Side-chain substitutions in a nanobody designed against a Maribellus thioredoxin family protein

The target, a thioredoxin family protein from Maribellus, is modelled with this sequence: MIVAKNEIVSAKLENLQNKYLLEILDNSFQFNPEMRLSTVYEDTLSFIDILSKEPKLIFYFSGLTCESCVQSELLRLKGKSKDIDSDNIILLVAYENIRSLFLMCRSNEVNYPAYIILEDSFGLNADAQHLPYYFVADDYLWMKDFFAIDQNTPEITDKYLEIIFSKYFQ

The starting nanobody, numbered sequentially rather than by an antibody scheme, is: EVQLVESGGGLVQAGGSLRLSCAASGSISSIGAMRWYRQAPGKQRELVASINSRGITTYVDSVKGRFTISRDNAENTLYLQMNSLKPEDTAVYYCWDPAAARIAIDYWGQGTQVTVSS

The predicted pose of the binder on its target:
């Protein structure tokens, strides 16, 4: 029992260390304004087309992100964003097809703008690990407040969202 | 959420001009690209013009040099100035915020009819 508990604590520490490093490495990224996106209605647009001078909170995940991890995070986001205009929150998803995005949005009752990225990824270090993440962006195209999601420390994600909503959307 | 209502259509002779308006129910300063689409009878809806938050515009080739898209964030309005109109420009015109695309609700409005007689 002591050995199993120490292994759990050690794994949690390794995840937090990795998260800390990713947040240093990926937080200085300039987006390609011409990255191609598709809506659930098959309308094609560029990444700059979903941005404005007003900041947007972006939740990114892929088809390699565990399904229960996505579901838990969508529930958290919905609970934390009740007083936030849903147009300020965007889902960017690296799925293979639009039907998968449609079904995911419907089954999770998503009421945020949601898009498929038509390239493979942003090419972040977090993408190489298939991790979901948050960031803030506007039409200046620089990464702000990058946050690698670790489902083993959900209280940190709660605090991140509270800070972001206070910082950008109050 | 911002609702968009099109107006300014009508019947006009070939070579004439119309100015379409797209009035928003709220601020458009947080909206990225805004677009005009059109749908002729029996045809699929097609993109006509787009303007992004930085004011950069794009047009379908058939309207370049004749149509001008603009946005006025202070008046919360998108415009399409249509000059040198041709019968093939006859369609219902729609304004659209592609960032508003969601599963739950289809926000295509009634549009505004433009009819160009020869």

All structures and outcomes described here are computed predictions, and none has been tested by experiment.

The first mutant combines Gly32Asn in CDR1 with Arg54Lys in CDR2, and is predicted to be a far worse binder than the baseline, here the starting design. Gly32 lies beside target Asp49, Leu51 and Ser52 with little contact, while Arg54 rests against target Asp139 and hydrogen-bonds to its backbone. The mutant has no reliable modelled pose. Asparagine may crowd a site suited to glycine, or lysine may be a poor substitute for arginine's broad guanidinium group, but the two effects cannot be separated.

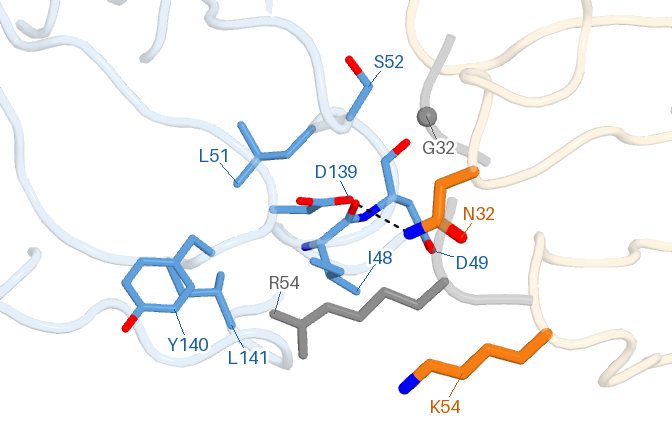
Gly32Asn and Arg54Lys near target Asp49, Leu51, Ser52 and Asp139, with old side chains in gray, new ones in orange and target residues in blue. In every panel, a dashed line is a polar contact in that particular model; the description keeps to bonds found in a majority of the models.

Ser30Ala in CDR1, together with Asp106Lys in CDR3, is predicted to strengthen binding. Residue 30 stops packing against target Glu54 but keeps its backbone hydrogen bonds to target Ser52 and Lys56, which need no hydroxyl. Asp106 has no stable contact, whereas Lys106 packs on target Tyr41, bonds to it through the backbone and forms a salt bridge with target Asp43. Placing a positive charge near that aspartate plausibly outweighs losses elsewhere, including the bond from framework Tyr37 to the same residue, although neither substitution is tested alone. Both enter the baseline.

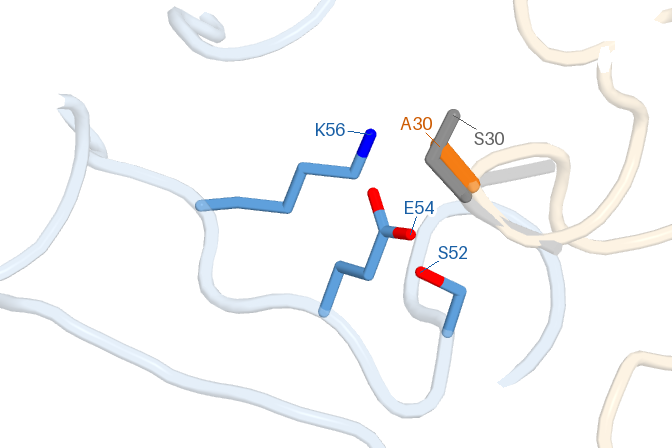
Ser30Ala beside target Ser52, Glu54 and Lys56.

The computed effect of Ser53Lys in CDR2 and Ala104Ile in CDR3 is a large reduction in binding. Ser53 packs against target Ser52 and hydrogen-bonds to target Asp139 and the backbone of target Leu51, while Ala104 only grazes target Tyr41. No dependable pose emerges for the mutant. A long lysine may be unable to reproduce serine's short-range bonds, even with an acid nearby, though the bulkier isoleucine could also be responsible.

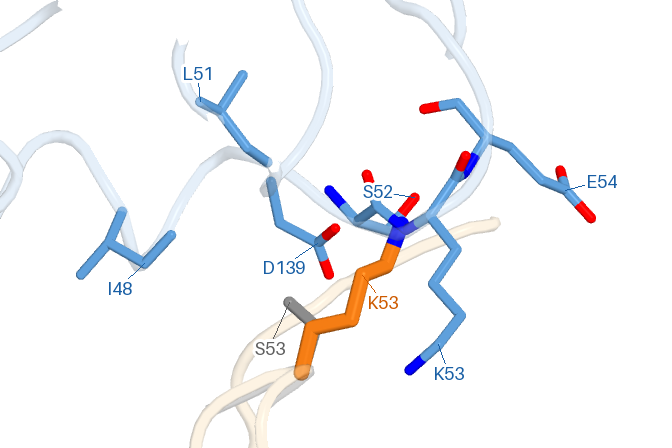
Ser53Lys laid onto the baseline pose, near target Leu51, Ser52 and Asp139.

In the Ala99Ser mutant, altered only in CDR3, the predicted interaction is strengthened. Like alanine, serine packs on target Ile50 and makes a backbone hydrogen bond to target Tyr115, so its own contacts do not explain the gain. Nearby, Pro98 regains a backbone bond to that tyrosine, Ala101 packs against it, and Ile103 recovers contact with target Val40, which suggests a better-seated loop. Lys106 loses its salt bridge and Arg54 its bond to the backbone of target Asp139. Ser99 is carried forward.

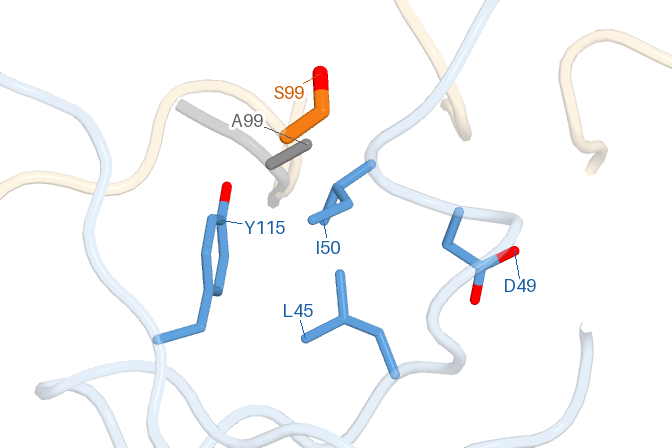
Ala99Ser with target Leu45, Asp49, Ile50 and Tyr115.

The mutant carrying Pro98Arg and Ala101Leu, both in CDR3, looks like a much worse binder in the model. In the baseline, Pro98 packs on target Leu45, and Ala101 fits against target Thr39 and Tyr115 while pairing its backbone with that of target Ala114. Both also bond to Tyr115 through their backbones. The mutant cannot be placed with confidence, perhaps because larger side chains, or the loss of proline's rigidity, disrupt this close approach.

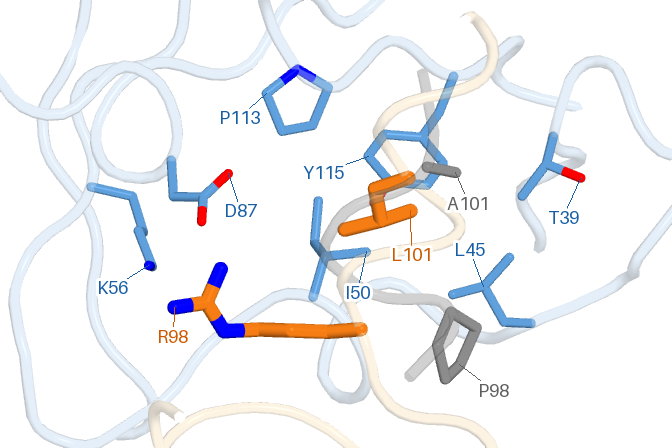
Pro98Arg and Ala101Leu laid onto the baseline pose, near target Thr39, Leu45, Ile50 and Tyr115.

Ser29Asp in CDR1 and Ala100His in CDR3 are together predicted to improve binding. Both original residues make only marginal contact. Asp29 forms backbone hydrogen bonds with target Ser52, Lys53 and Glu54 and packs on the glutamate despite their like charges, while Ala30 gives up its bond to Ser52. His100 packs on target Asp87 and Pro113, hydrogen-bonds to target Lys56 and makes a backbone bond to target Tyr115. Its flat, polar ring appears to suit a site with both charged and nonpolar neighbours. The credit cannot be divided, and both substitutions join the baseline.

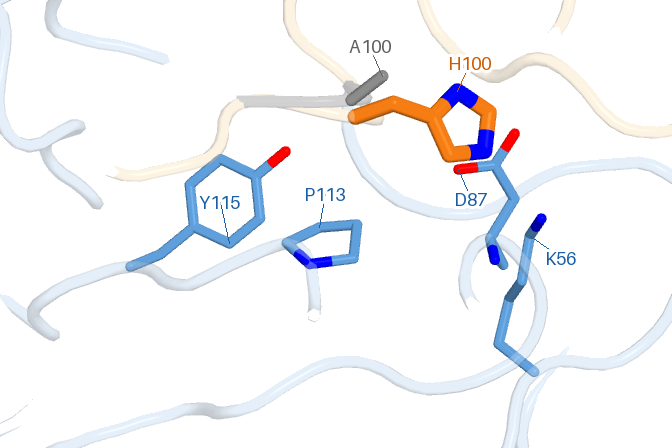
Ala100His among target Lys56, Asp87, Pro113 and Tyr115.

The predicted effect of Ile103Pro in CDR3 is neutral. Isoleucine packs on a largely hydrophobic patch formed by target Val40, Phe102, Cys105 and Arg106. Proline keeps Val40 and Cys105 and exchanges the other two for target Val110, while Lys106 regains its salt bridge with target Asp43. The patch thus seems to accept another compact nonpolar residue, but the baseline retains isoleucine.

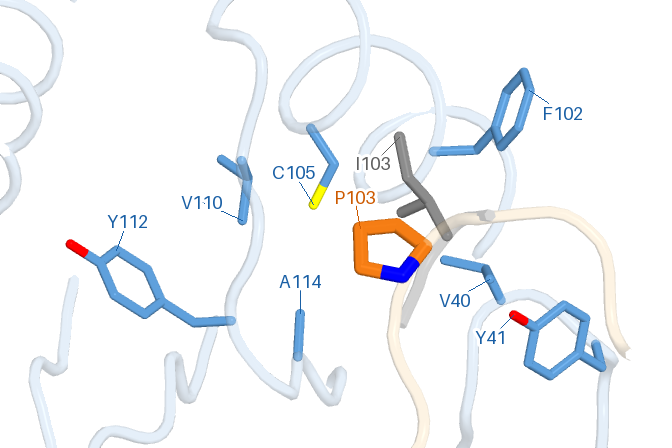
Ile103Pro with target Val40, Phe102, Cys105 and Val110.

With Ile31Val in CDR1 and Arg102Leu in CDR3, the modelled interaction is greatly weakened. Residue 31 is peripheral in either form. Arg102, however, forms a salt bridge with target Asp87, hydrogen-bonds to target Ser86 and Asn111, and packs on target Asn111 and Pro113. Leucine can supply neither the charge nor the side-chain hydrogen bonds, and makes only a backbone bond to target Tyr41. This is the likelier cause, although Asp29 also loses its backbone pairing with target Lys53 and Glu54.

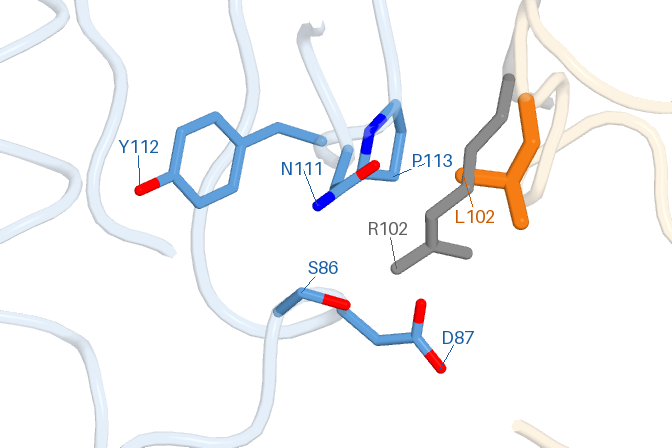
Arg102Leu near target Ser86, Asp87, Asn111 and Pro113.

The Asp29Asn and Ala101Gly mutant is expected to bind less well than the baseline. Asparagine preserves the backbone bonds at position 29 and removes the like-charge pairing with target Glu54, which would seem harmless. Glycine still pairs with the backbone of target Ala114, but loses the packing on target Thr39 and Tyr115 and the bond to the latter. Pro98 and His100 lose contacts too. The missing methyl group and added flexibility offer the more plausible explanation, though neither substitution is isolated.

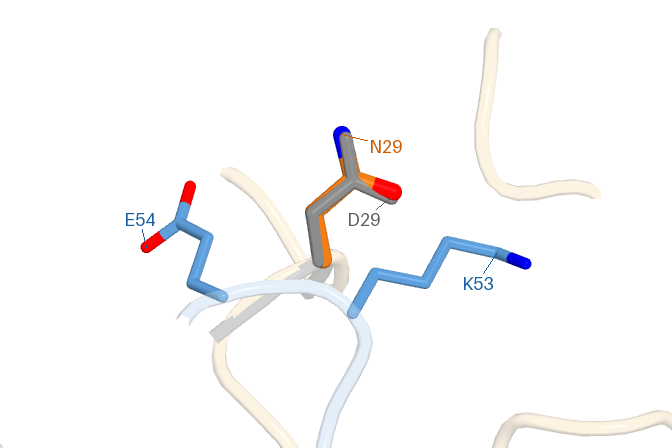
Asp29Asn beside target Lys53 and Glu54.

Ser99Tyr with Lys106Tyr, both in CDR3, is predicted to leave binding about the same. Tyr99 hydrogen-bonds to the backbone of target Ile50 and packs on it and on target Lys56, Asp87 and Pro113, but His100 loses its contacts with those three. The new ring therefore seems to take over a site that is already occupied. Tyr106 packs on target Tyr41 and hydrogen-bonds to target Asp43, where lysine by now makes little contact. These additions bring no net benefit, and neither is kept.

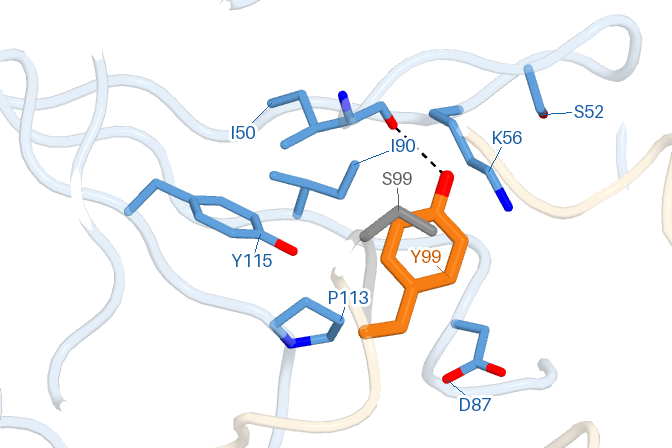
Ser99Tyr among target Ile50, Lys56, Asp87 and Pro113.

The effect of Ser27Asn in CDR1 and Ile103Met in CDR3 is a predicted reduction in binding. Asn27 gains a hydrogen bond to target Glu54, which serine scarcely reaches. Met103 keeps target Phe102, Cys105 and Arg106 and adds a backbone bond to target Tyr41, but loses target Val40. Elsewhere, His100 loses its bond to target Lys56 and Ser53 its packing on target Asp139. Flexible methionine may fit the patch less well than isoleucine or proline, although the paired change leaves this uncertain.

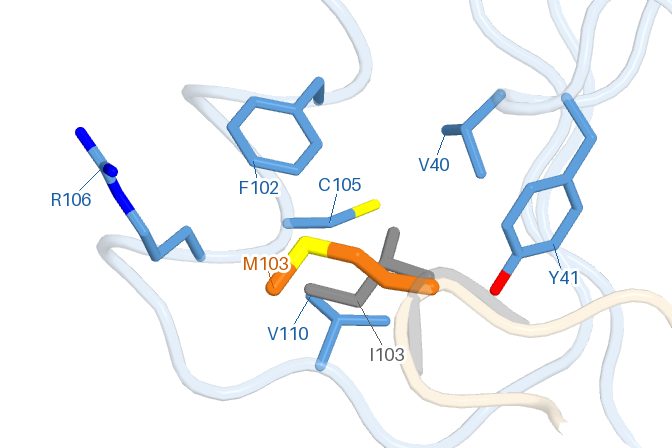
Ile103Met with target Val40, Tyr41, Phe102, Cys105 and Arg106.

In the Ala101Phe and Ile103Leu mutant, the computed interaction is much weaker. Phe101 packs on target Thr39, Val40 and Tyr41, but no longer makes the backbone bonds to target Ala114 and Tyr115, and His100 loses target Lys56 and Pro113. Leu103 retains the hydrophobic patch apart from target Arg106 and adds a backbone bond to Tyr41. The phenyl ring is therefore the stronger suspect, probably holding the loop away from the target strand.

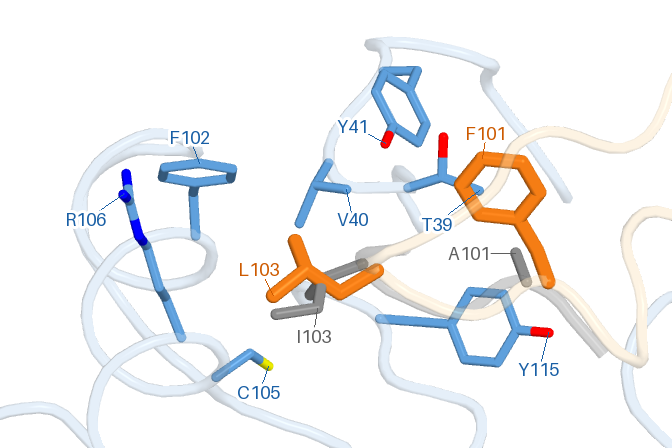
Ala101Phe and Ile103Leu near target Thr39, Val40, Tyr41, Phe102 and Tyr115.

Combining Ser99Tyr with Arg102Asn gives a far worse predicted binder than the baseline. Tyr99 again spreads across target Ile50, Lys56, Asp87 and Pro113 at the expense of His100, this time without bonding to the Ile50 backbone. Asn102 merely packs on Pro113 and makes none of arginine's polar contacts. Since Tyr99 is tolerated alongside Tyr106, the loss probably stems from position 102, where a short, neutral polar side chain appears insufficient.

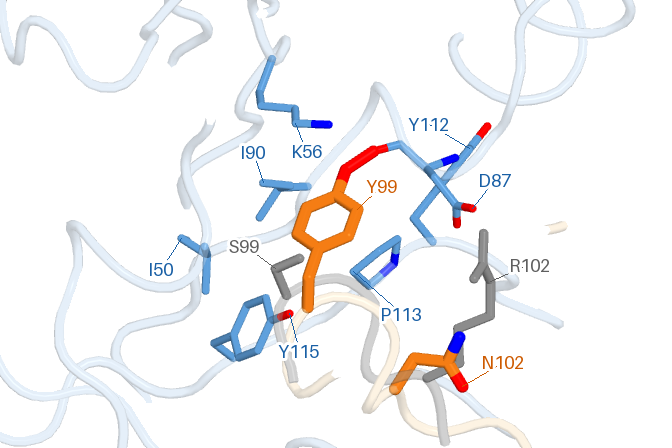
Ser99Tyr and Arg102Asn with target Ile50, Lys56, Asp87 and Pro113.

Ala30Asp with Arg102Leu is predicted to weaken binding sharply. Asp30 exchanges a backbone bond to target Lys56 for one to target Ser52 and brings its negative charge against target Glu54, while Asp29 loses its backbone pairing. Leu102 again makes only a backbone bond to target Tyr41, and a restored salt bridge between Lys106 and target Asp43 does not compensate. Charge repulsion may contribute, but two similar results with leucine point to the missing arginine.

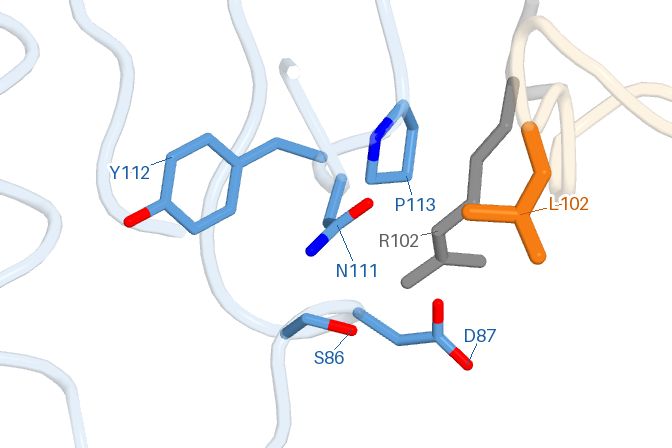
Arg102Leu with target Ser86, Asp87, Asn111, Tyr112 and Pro113.

The modelled effect of Arg102His alone is a reduction in binding. Histidine hydrogen-bonds to target Asp87 and the backbone of target Asn111, packs on target Tyr112 and Pro113, and adds a backbone bond to target Tyr41. The salt bridge and the bond to target Ser86 disappear, and His100 trades its contacts with target Lys56 and Pro113 for a bond to Asp87. Partial retention of the polar network may explain why the loss is milder than in the leucine and asparagine mutants. The baseline stays unchanged.

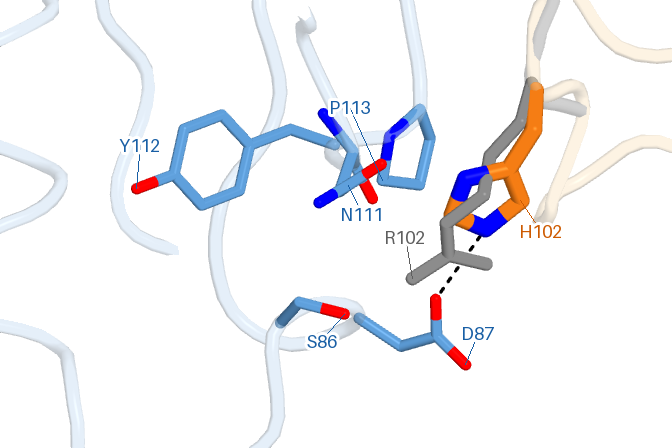
Arg102His near target Ser86, Asp87, Asn111, Tyr112 and Pro113.

The best design overall carries Ser29Asp, Ser30Ala, Ala99Ser, Ala100His and Asp106Lys. It has a confidently modelled interface and is predicted to bind far better than the starting nanobody. Its sequence is: EVQLVESGGGLVQAGGSLRLSCAASGSIDAIGAMRWYRQAPGKQRELVASINSRGITTYVDSVKGRFTISRDNAENTLYLQMNSLKPEDTAVYYCWDPSHARIAIKYWGQGTQVTVSS

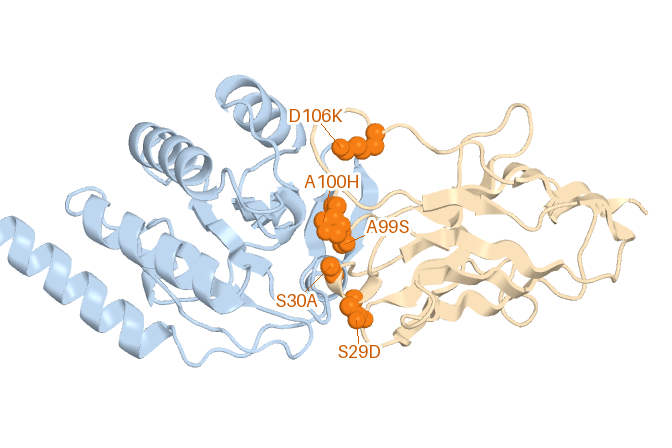
The whole final complex, with the target in pale blue, the nanobody in pale orange and side chains that differ from the start as orange spheres.

Against this target, the predictions favor an interface centred on CDR3, with the backbone of residues 98 to 101 held close to target Ala114 and Tyr115. The clearest preference is for arginine at 102, whose length and charge suit target Ser86, Asp87 and Asn111. Serine is preferred to alanine at 99, histidine at 100 suits the site between target Lys56, Asp87 and Pro113, and position 103 takes a compact nonpolar residue, isoleucine or proline. Alanine appears to be the best size at 101, although every alternative is tested with a second substitution. Position 106 accommodates lysine or tyrosine near target Tyr41 and Asp43.

Outside CDR3, the favored design binds target Asp49 through the backbone of Ala33 and a salt bridge from Arg35, neither of which is varied. Residues 29 and 30 contribute mainly backbone bonds to the target's 52 to 56 segment, and Ser53 and Arg54 engage target Asp139. The predictions argue against replacing Arg102 and, less certainly, against glycine or bulk at 101, larger residues at 32, 53, 98 and 104, and a second large ring at 99 when His100 already fills the site.